# Shaping a nanobody against a RelE/ParE family toxin

The target is a RelE/ParE family toxin from a type II toxin-antitoxin system in an unclassified Parabacteroides. The site spans helices that mix hydrophobic side chains with glutamates, together with a neighbouring strand.

Target sequence: MEERRIIWLPRAIEDVEEHCAFLAEVNEKRAEELFNLFFSVTDILISHPYIGAKESFLLDFSACYRYLVVWNNYKIIYEVTKEVIFIHTVWDCRKNPLEITVL

Starting nanobody (VHH) sequence: QVQLVESGGGLVQVGGSLRLSCVVSGSNAISPYMGWYRQAPGKRREMVADIVSPSDINYAGSVKGRFTISRDNAKKTSYLQMNNVKPEDTGVYYCRLGIRRPYWGQGTQVTVSS

Predicted structure:
């Protein structure tokens, strides 16, 4: 049985770094929990690639984008292809959703 | 406030092995990215190995199959296992944490002798 690979794009890695560094200023243990959660939640996509909801603010793009939510604050925007699941960005839901971008 | 301290460098014979460690301290020192770079005298600093994400680990062609990068997030430590070392591996090895806000260690000398 052939499984898809998960590839975190550079923007998503930078987003994780930014979110975790910001939280670590207030609570380092919670930041470590958030860091680990981003990766454990996305590992679920290997076996359940379509579990995330469709992202309506990206419907103008040719690719179908979906998202998972972490701690009610973060959207993990991802794209499913035949062989790869691309993690495009990790968006803070408290920001304007029209500013969400993908590469 | 963020400090990266490399250790484990030193003199090693050709064909031998050496294990480098990089301990990260300080708040805000959390990133998916950890890397090892090296600089030989008169040359540019080059990437040796990095971990971009848990599933994305890369090696320079000159060390592939001989070196292994790993990390222990609970200990905030990155490791570089250097096996079958060659004279060309001589240089100062630097660890790196982060992409947009990179932090660097001060480096540890590795010298390969016959």
């Amino acid at each position: 049985m052939e499984e898809r690979r998960i590839i975190w794009l550079p923007r998503a890695i930078e987003d994780v770094e930014e979110h975790c560094a910001f939280l670590a200023e207030v609570n380092e243990k919670r930041a470590e929990e958030l860091f680990n959660l981003f990766f454990s939640v996305t590992d679920i996509l290997i076996s359940h690639p379509y579990i995330g909801a469709k992202e309506s603010f990206l419907l103008d793009f040719s690719a179908c984008y979906r998202y998972l939510v972490v701690w009610n604050n973060y959207k993990i925007i991802y794209e499913v292809t035949k062989e790869v699941i691309f993690i495009h960005t990790v968006w803070d839901c408290r920001k304007n959703p029209l500013e969400i971008t993908v590469l | 406030q963020v400090q990266l301290v490399e250790s484990g460098g030193g003199l090693v014979q050709v064909g031998g092995s050496l294990r480098l460690s990089c301990v990260v301290s300080g708040s805000n020192a959390i990133s998916p990215y950890m890397g090892w770079y090296r600089q030989a005298p008169g040359k540019r600093r080059e990437m040796v190995a990095d971990i971009v994400s848990p599933s994305d680990i890369n090696y320079a062609g000159s060390v592939k199959g001989r070196f292994t990068i790993s990390r222990d997030n609970a200990k905030k430590t990155s490791y570089l296992q250097m096996n079958n070392v060659k004279p060309e591996d001589t240089g100062v090895y630097y660890c790196r944490l982060g992409i947009r806000r990179p932090y660097w260690g001060q480096g540890t000398q590795v010298t390969v002798s016959s």

Every structure and binding outcome here is computed rather than measured. Residues are numbered sequentially along each chain, without an antibody numbering scheme.

## CDR1 and the helical face

Q: The binder's Pro32 rests against the target's Ile13, Val16, Glu17, Phe35 and Phe39. So if I introduce Pro32→Leu, does predicted binding go down?

A: Yes, it drops, and the starting design stays. No reliable pose emerges, so contacts cannot explain the loss.

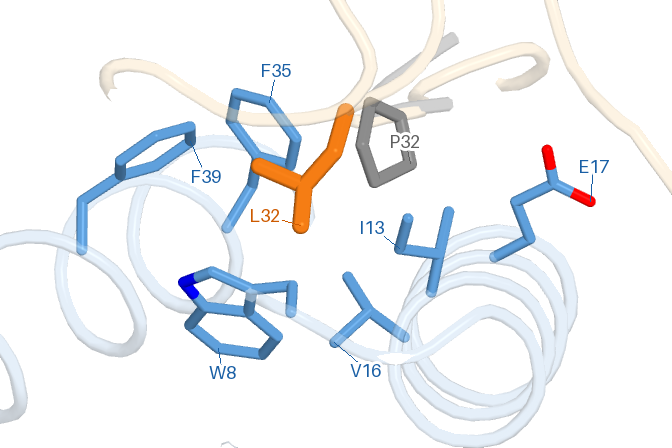
Pro32→Leu, with the old side chain gray, the new one orange and target residues, including Ile13, Phe35 and Phe39, blue. Each close-up shows one of several predicted models, with close polar atoms joined by dashes; the text follows the consensus of the predictions, so the two can differ.

Q: The binder's Ser31 touches and hydrogen-bonds to the target's Glu17. What's the predicted effect of Ser31→Val on binding?

A: Negative, so serine stays. The variant cannot be placed with confidence. Valine has no hydroxyl, and losing the hydrogen bond is a likely cause.

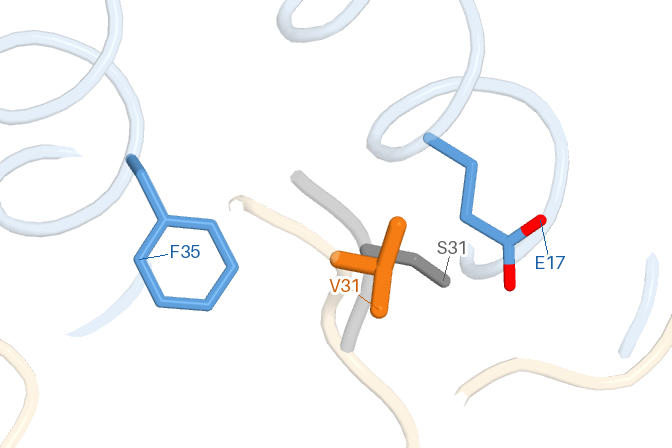
Ser31→Val beside the target's Glu17 and Phe35.

Q: The binder's Ile30 lies on a patch formed by the target's Cys20, Ala31, Glu32 and Phe35. Is the Ile30→Phe variant predicted to bind less well than the best design so far?

A: No, about as well, and the swap is not adopted. The ring covers the same patch, which seems to accept either hydrophobic side chain. The binder's framework Lys76 loses its salt bridge to target Glu32.

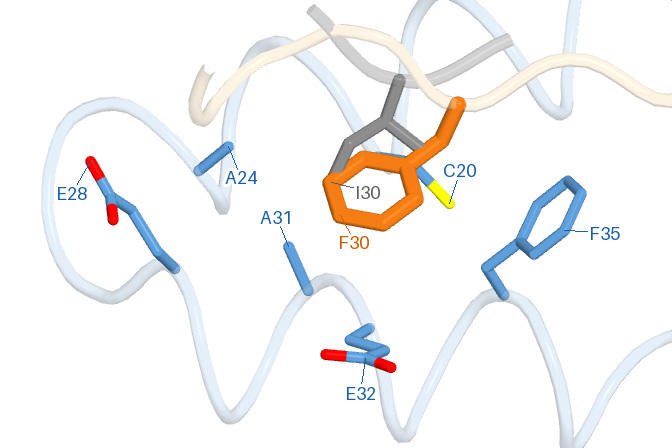
Ile30→Phe among the target's Cys20, Ala31, Glu32 and Phe35.

Q: Consider Asn28→Pro + Ile30→Phe + Pro32→Leu + Pro102→Asp. The binder's Asn28 hydrogen-bonds to the backbone of target Glu25, Ile30 and Pro32 sit as described, and Pro102 in CDR3 has no steady contact. With only these differences, would predicted binding remain the same?

A: No, it would increase greatly, and all four swaps are carried forward. Pro28 meets target Glu32, Phe30 adds target Ala24 to its patch, and Leu32 lies against target Trp8, Ile13 and Phe39. Asp102 makes no lasting contact. Elsewhere, the binder's Lys76 loses its salt bridges and its Ser55 loses a hydrogen bond to the backbone of target Ile6.

No single swap can take the credit. Alone, Leu32 is unfavourable and Phe30 neutral, which suggests that their value depends on the surrounding loop.

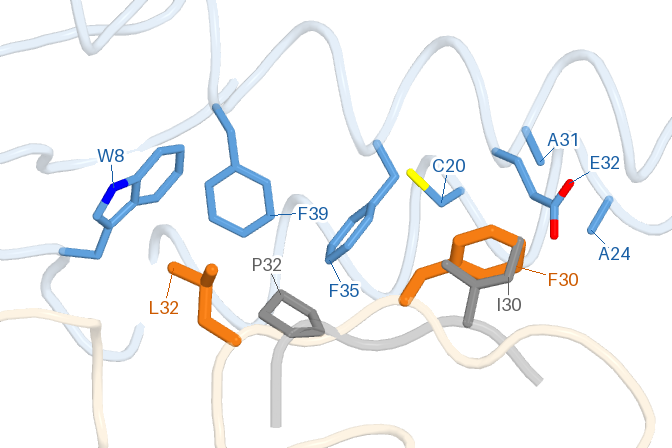
Ile30→Phe + Pro32→Leu with the target's Trp8, Cys20, Ala24, Phe35 and Phe39.

## The strand edge and the neighbouring helices

Q: In CDR2, Ser55 now touches the target's Arg5 and hydrogen-bonds to it through the binder's backbone. If I introduce Ser55→Asp, does computed binding go down?

A: No, it goes up, and Asp55 joins the best design so far. It hydrogen-bonds to the backbone of target Ile6, while the binder's Leu32 gains target Phe35 and its framework Asn73 reaches target Phe39. The binder's Pro28 and Phe30 let go of target Glu32 and Ala24, respectively. Serine makes the same Ile6 bond in the starting design, so that bond is no clear explanation.

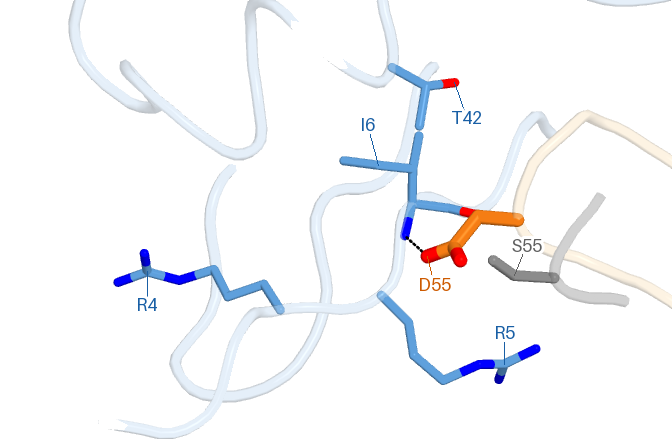
Ser55→Asp near the target's Arg4, Arg5, Ile6 and Thr42.

Q: Back in CDR1, Ser31 still bonds to the target's Glu17. What does Ser31→Trp do to modelled binding?

A: Negative, and strongly so. The binder takes a different pose, with Trp31 on target Cys20, Ala31, Glu32 and Phe35, the patch otherwise held by its Phe30. The bulky ring probably cannot replace a small hydrogen-bonding group beside Glu17.

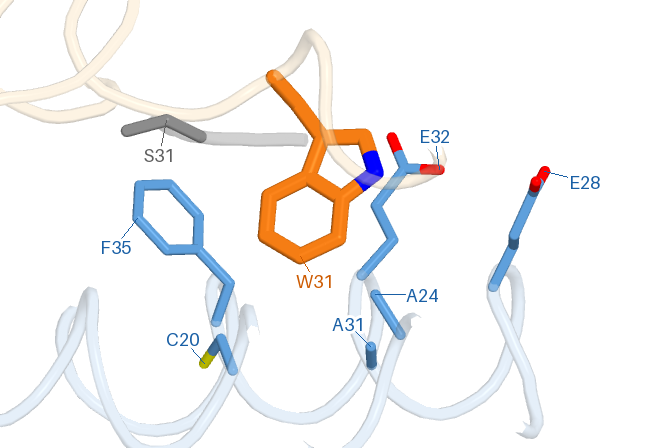
Ser31→Trp with the target's Cys20, Ala31, Glu32 and Phe35, the old binder laid onto the new pose.

Q: Take Pro28→Ser + Leu32→Pro + Asp55→Ser + Ile99→Leu. Pro28 touches target Glu28, Leu32 sits among target Trp8, Ile13, Phe35 and Phe39, and Asp55 bonds to target Ile6. In CDR3, Ile99 covers target Pro10, Ile13 and Glu14, and its backbone bonds to target Glu17. Is this variant expected to bind less well than the best design so far?

A: Yes, less well, so none is kept. Ser28 and Ser55 both form hydrogen bonds, but Pro32 lacks the contact with target Trp8 and Leu99 that with target Glu14. The binder's Pro54 and Asn73 also leave target Phe39. Poorer coverage of the aromatic residues may be responsible, though no swap is isolated.

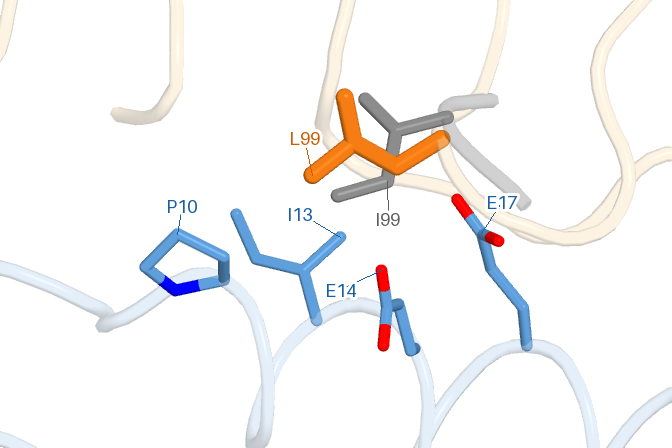
Ile99→Leu against the target's Pro10, Ile13, Glu14 and Glu17.

Q: The binder's Phe30 covers target Cys20, Ala31, Glu32 and Phe35. If Phe30→Trp were the only difference, would predicted binding remain the same?

A: No, it would decrease sharply. Trp30 reaches further, adding target Ala21, Ala24 and Glu28, but the binder's Leu32 loses target Ile13 and Phe35, and its Pro28 loses target Glu28. The larger ring seems to gain its contacts by prying its neighbours away.

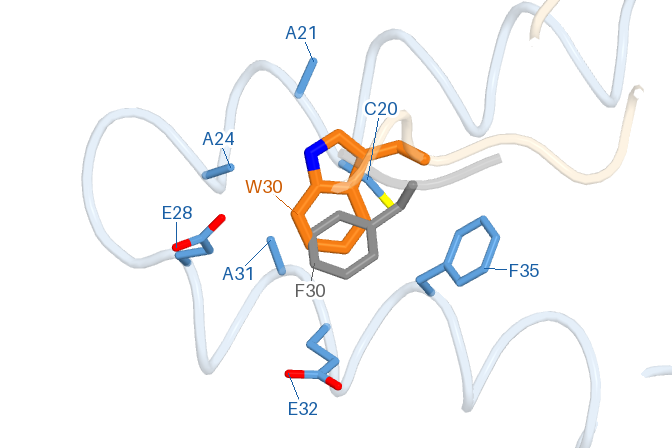
Phe30→Trp among the target's Cys20, Ala21, Ala24, Glu28 and Phe35.

Q: The binder's Asp55 hydrogen-bonds to the backbone of target Ile6. So if I introduce Asp55→Gly, does predicted binding go down?

A: No, it holds about steady, and Asp55 is retained. Gly55 has no stable contact, so neither the bond nor the negative charge looks essential. The earlier gain may owe more to removing serine than to adding aspartate.

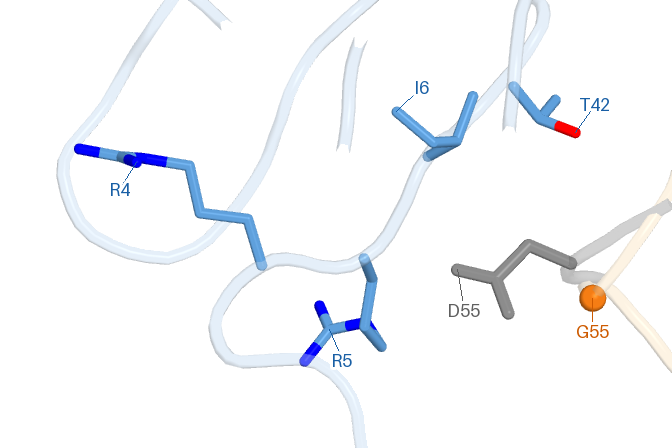
Asp55→Gly near the target's Arg4, Arg5, Ile6 and Thr42.

## CDR3, CDR1 and the surface around target Glu17

Q: The binder's Ile99 lies over target Pro10, Ile13 and Glu14, with its backbone bonded to target Glu17. What's the computed effect of Ile99→Gly on binding?

A: Negative, by a wide margin. Gly99 only grazes Glu17, and the binder's Ser31 and Asp55 lose their hydrogen bonds to the target. Glycine removes hydrophobic surface and adds flexibility, which plausibly unsettles the interface well beyond CDR3.

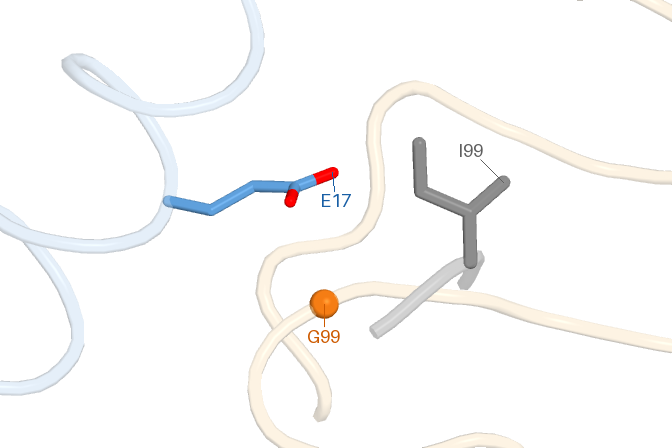
Ile99→Gly beside the target's Glu17, the old binder laid onto the new pose.

Q: Consider Phe30→Tyr + Val52→Gln + Pro54→Ser + Gly98→Leu. Phe30 occupies its usual patch, Val52 brushes target Trp8 and Ile13, Pro54 rests on target Phe39 and Thr42, and Gly98 just reaches target Glu17. Is this variant predicted to bind less well than the best design so far?

A: Yes, far less well, and it has no dependable pose. Three swaps put polar groups near hydrophobic surface and the fourth adds bulk near Glu17. Any of them could contribute.

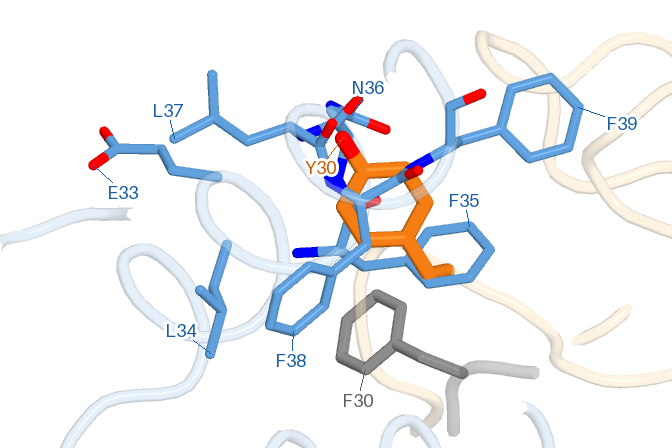
Phe30→Tyr with the target's stretch from Glu33 to Phe39, the variant laid onto the earlier design's pose.

Q: The binder's Ser31 offers a hydrogen bond to target Glu17. If Ser31→Ala were the only difference, would modelled binding remain the same?

A: No, it would fall steeply, leaving the pose uncertain. Alanine is essentially serine without the hydroxyl, so crowding is an unlikely cause. Together with valine and tryptophan, it points to the hydroxyl as the feature that matters.

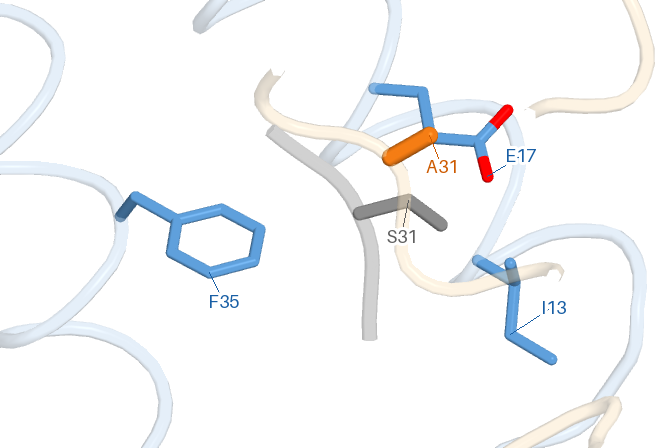
Ser31→Ala near the target's Ile13, Glu17 and Phe35.

Q: The binder's Pro28 touches target Glu28, its Phe30 and Leu32 share target Phe35, and its Gly98 skims target Glu17. If I introduce Pro28→Lys + Phe30→Ile + Leu32→Phe + Gly98→Thr, does predicted binding go down?

A: Yes, it drops a long way, and no trustworthy pose remains. Freeing position 28 from proline's constraint while resizing both hydrophobic side chains may spoil the fit of CDR1, but Thr98 could also be responsible.

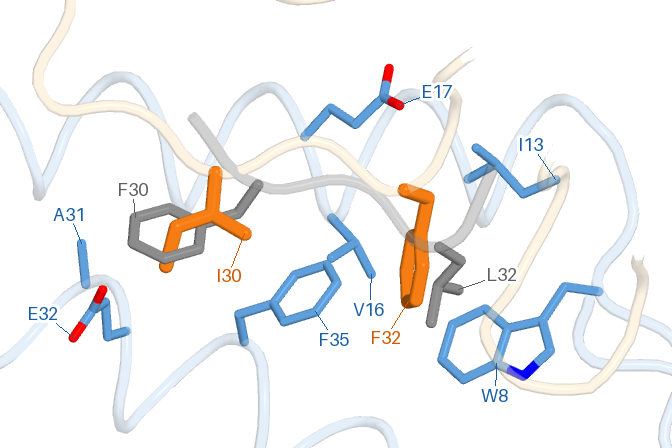
Leu32→Phe + Phe30→Ile with the target's Trp8, Ile13, Ala31 and Phe35.

Q: The ring of the binder's Phe30 sits against target Cys20, Ala31, Glu32 and Phe35. What's the expected effect of Phe30→Gln on binding?

A: Negative, and heavily so. The binder finds no convincing placement. A polar amide is probably a poor match for this largely nonpolar patch, where isoleucine and phenylalanine both fit.

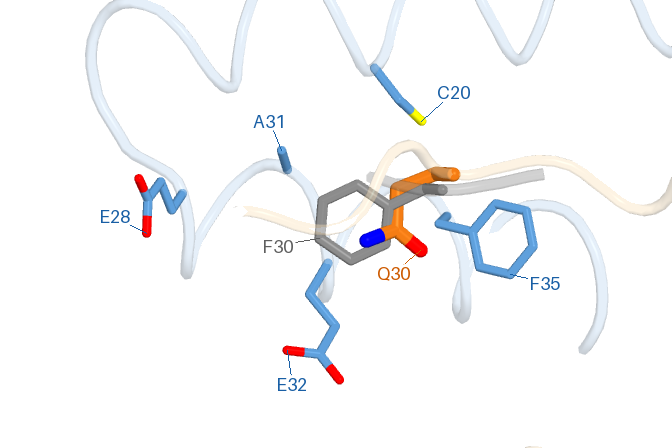
Phe30→Gln among the target's Cys20, Ala31, Glu32 and Phe35.

Q: The binder's Ile99 uses its side chain on target Pro10, Ile13 and Glu14, and its backbone on target Glu17. Is the Ile99→Pro variant predicted to bind less well than the best design so far?

A: Yes, much less well. Pro99 keeps only target Ile13, and the binder's Ser31 and Asp55 again lose their hydrogen bonds. Proline has no backbone NH to donate to Glu17. Glycine has one yet also loses the bond, so the position seems to need both the NH and a side chain that seats it.

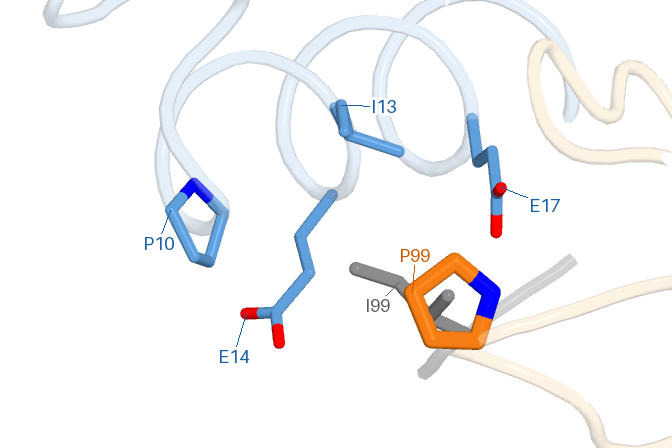
Ile99→Pro against the target's Pro10, Ile13, Glu14 and Glu17.

## The CDR3 arginines and the target's glutamates

Q: Take Phe30→Trp + Asp55→Glu + Ile99→Gln + Arg100→Gly. The first three positions sit as before, while Arg100 forms a salt bridge with target Glu14 and bonds through its backbone to target Glu17. With only these differences, would computed binding remain the same?

A: No, it would decrease greatly, with no reliable pose to inspect. Trp30 is already very costly alone, so the result says little about the others, although losing the arginine's positive charge may add to the damage.

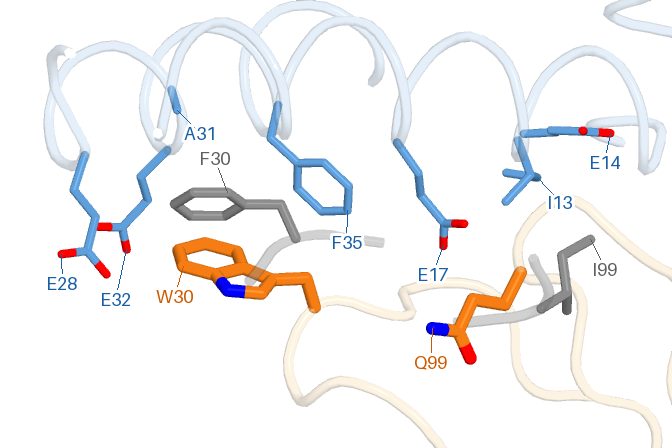
Phe30→Trp + Ile99→Gln with the target's Ile13, Glu14, Glu17, Glu32 and Phe35.

Q: The binder's Arg101 bonds through its backbone to target Glu17, touches target Ala21 and forms a salt bridge with target Glu18. Its Leu32, Asp55 and Ile99 hold their familiar contacts. So if I introduce Leu32→Pro + Asp55→Ser + Ile99→Val + Arg101→Ile, does predicted binding go down?

A: Yes, it drops. The hydrogen bonds to target Glu17 and Ile6 survive, but Pro32 misses target Trp8, Val99 misses target Pro10 and Glu14, and the binder's Asn73 leaves target Phe39. Ile101 loses Ala21 and the salt bridge to Glu18, which the binder's Arg100 takes over. Thinner packing is a plausible cause, though the swaps cannot be separated.

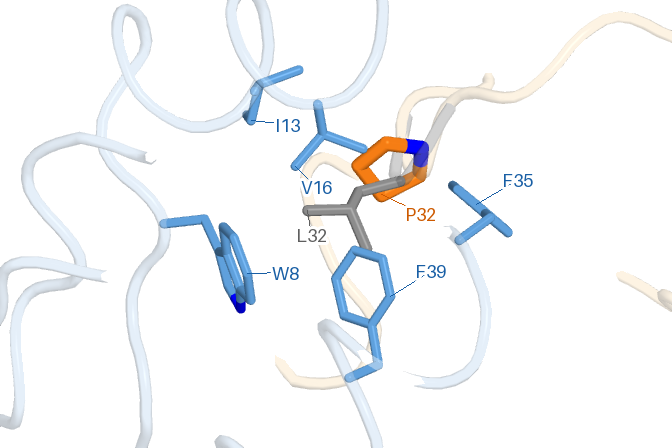
Leu32→Pro among the target's Trp8, Ile13, Val16, Phe35 and Phe39.

## The whole interface

The best design overall carries Asn28→Pro + Ile30→Phe + Pro32→Leu + Ser55→Asp + Pro102→Asp. It is predicted to bind far better than the start, and its interface is modelled with confidence.

Final sequence: QVQLVESGGGLVQVGGSLRLSCVVSGSPAFSLYMGWYRQAPGKRREMVADIVSPDDINYAGSVKGRFTISRDNAKKTSYLQMNNVKPEDTGVYYCRLGIRRDYWGQGTQVTVSS

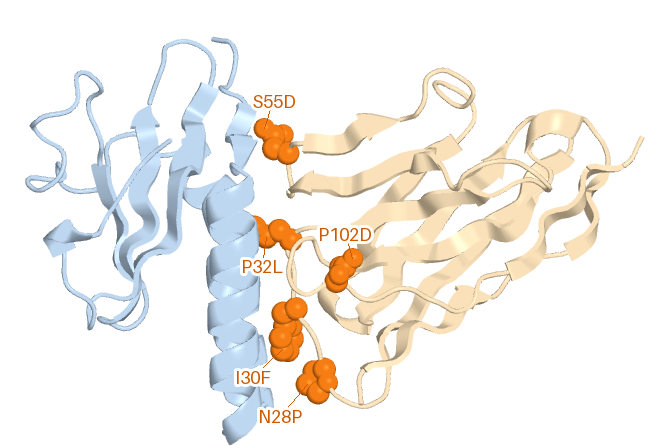
The final complex, with the target pale blue, the binder pale orange and side chains that differ from the start as orange spheres.

The predictions favor a binder whose CDR1 fits the target's hydrophobic face. Position 30 suits a nonpolar side chain no larger than phenylalanine, set against target Cys20, Ala31 and Phe35. Leu32 spans target Trp8, Ile13, Phe35 and Phe39, but appears in an improved design only alongside Pro28, Phe30 and Asp102.

They also favor surrounding target Glu17 with hydrogen-bond donors: the binder's Ser31 hydroxyl and the backbone of its residues 99 to 101. The binder's Ile99 adds hydrophobic cover, and its Arg100 and Arg101 pair with target Glu14 and Glu18, though neither arginine is tested alone. Binder position 55 is more forgiving, with aspartate and glycine about level.

The swaps to avoid, by these predictions, are those that remove the hydroxyl at binder position 31, put tryptophan or glutamine at 30, or put glycine or proline at 99.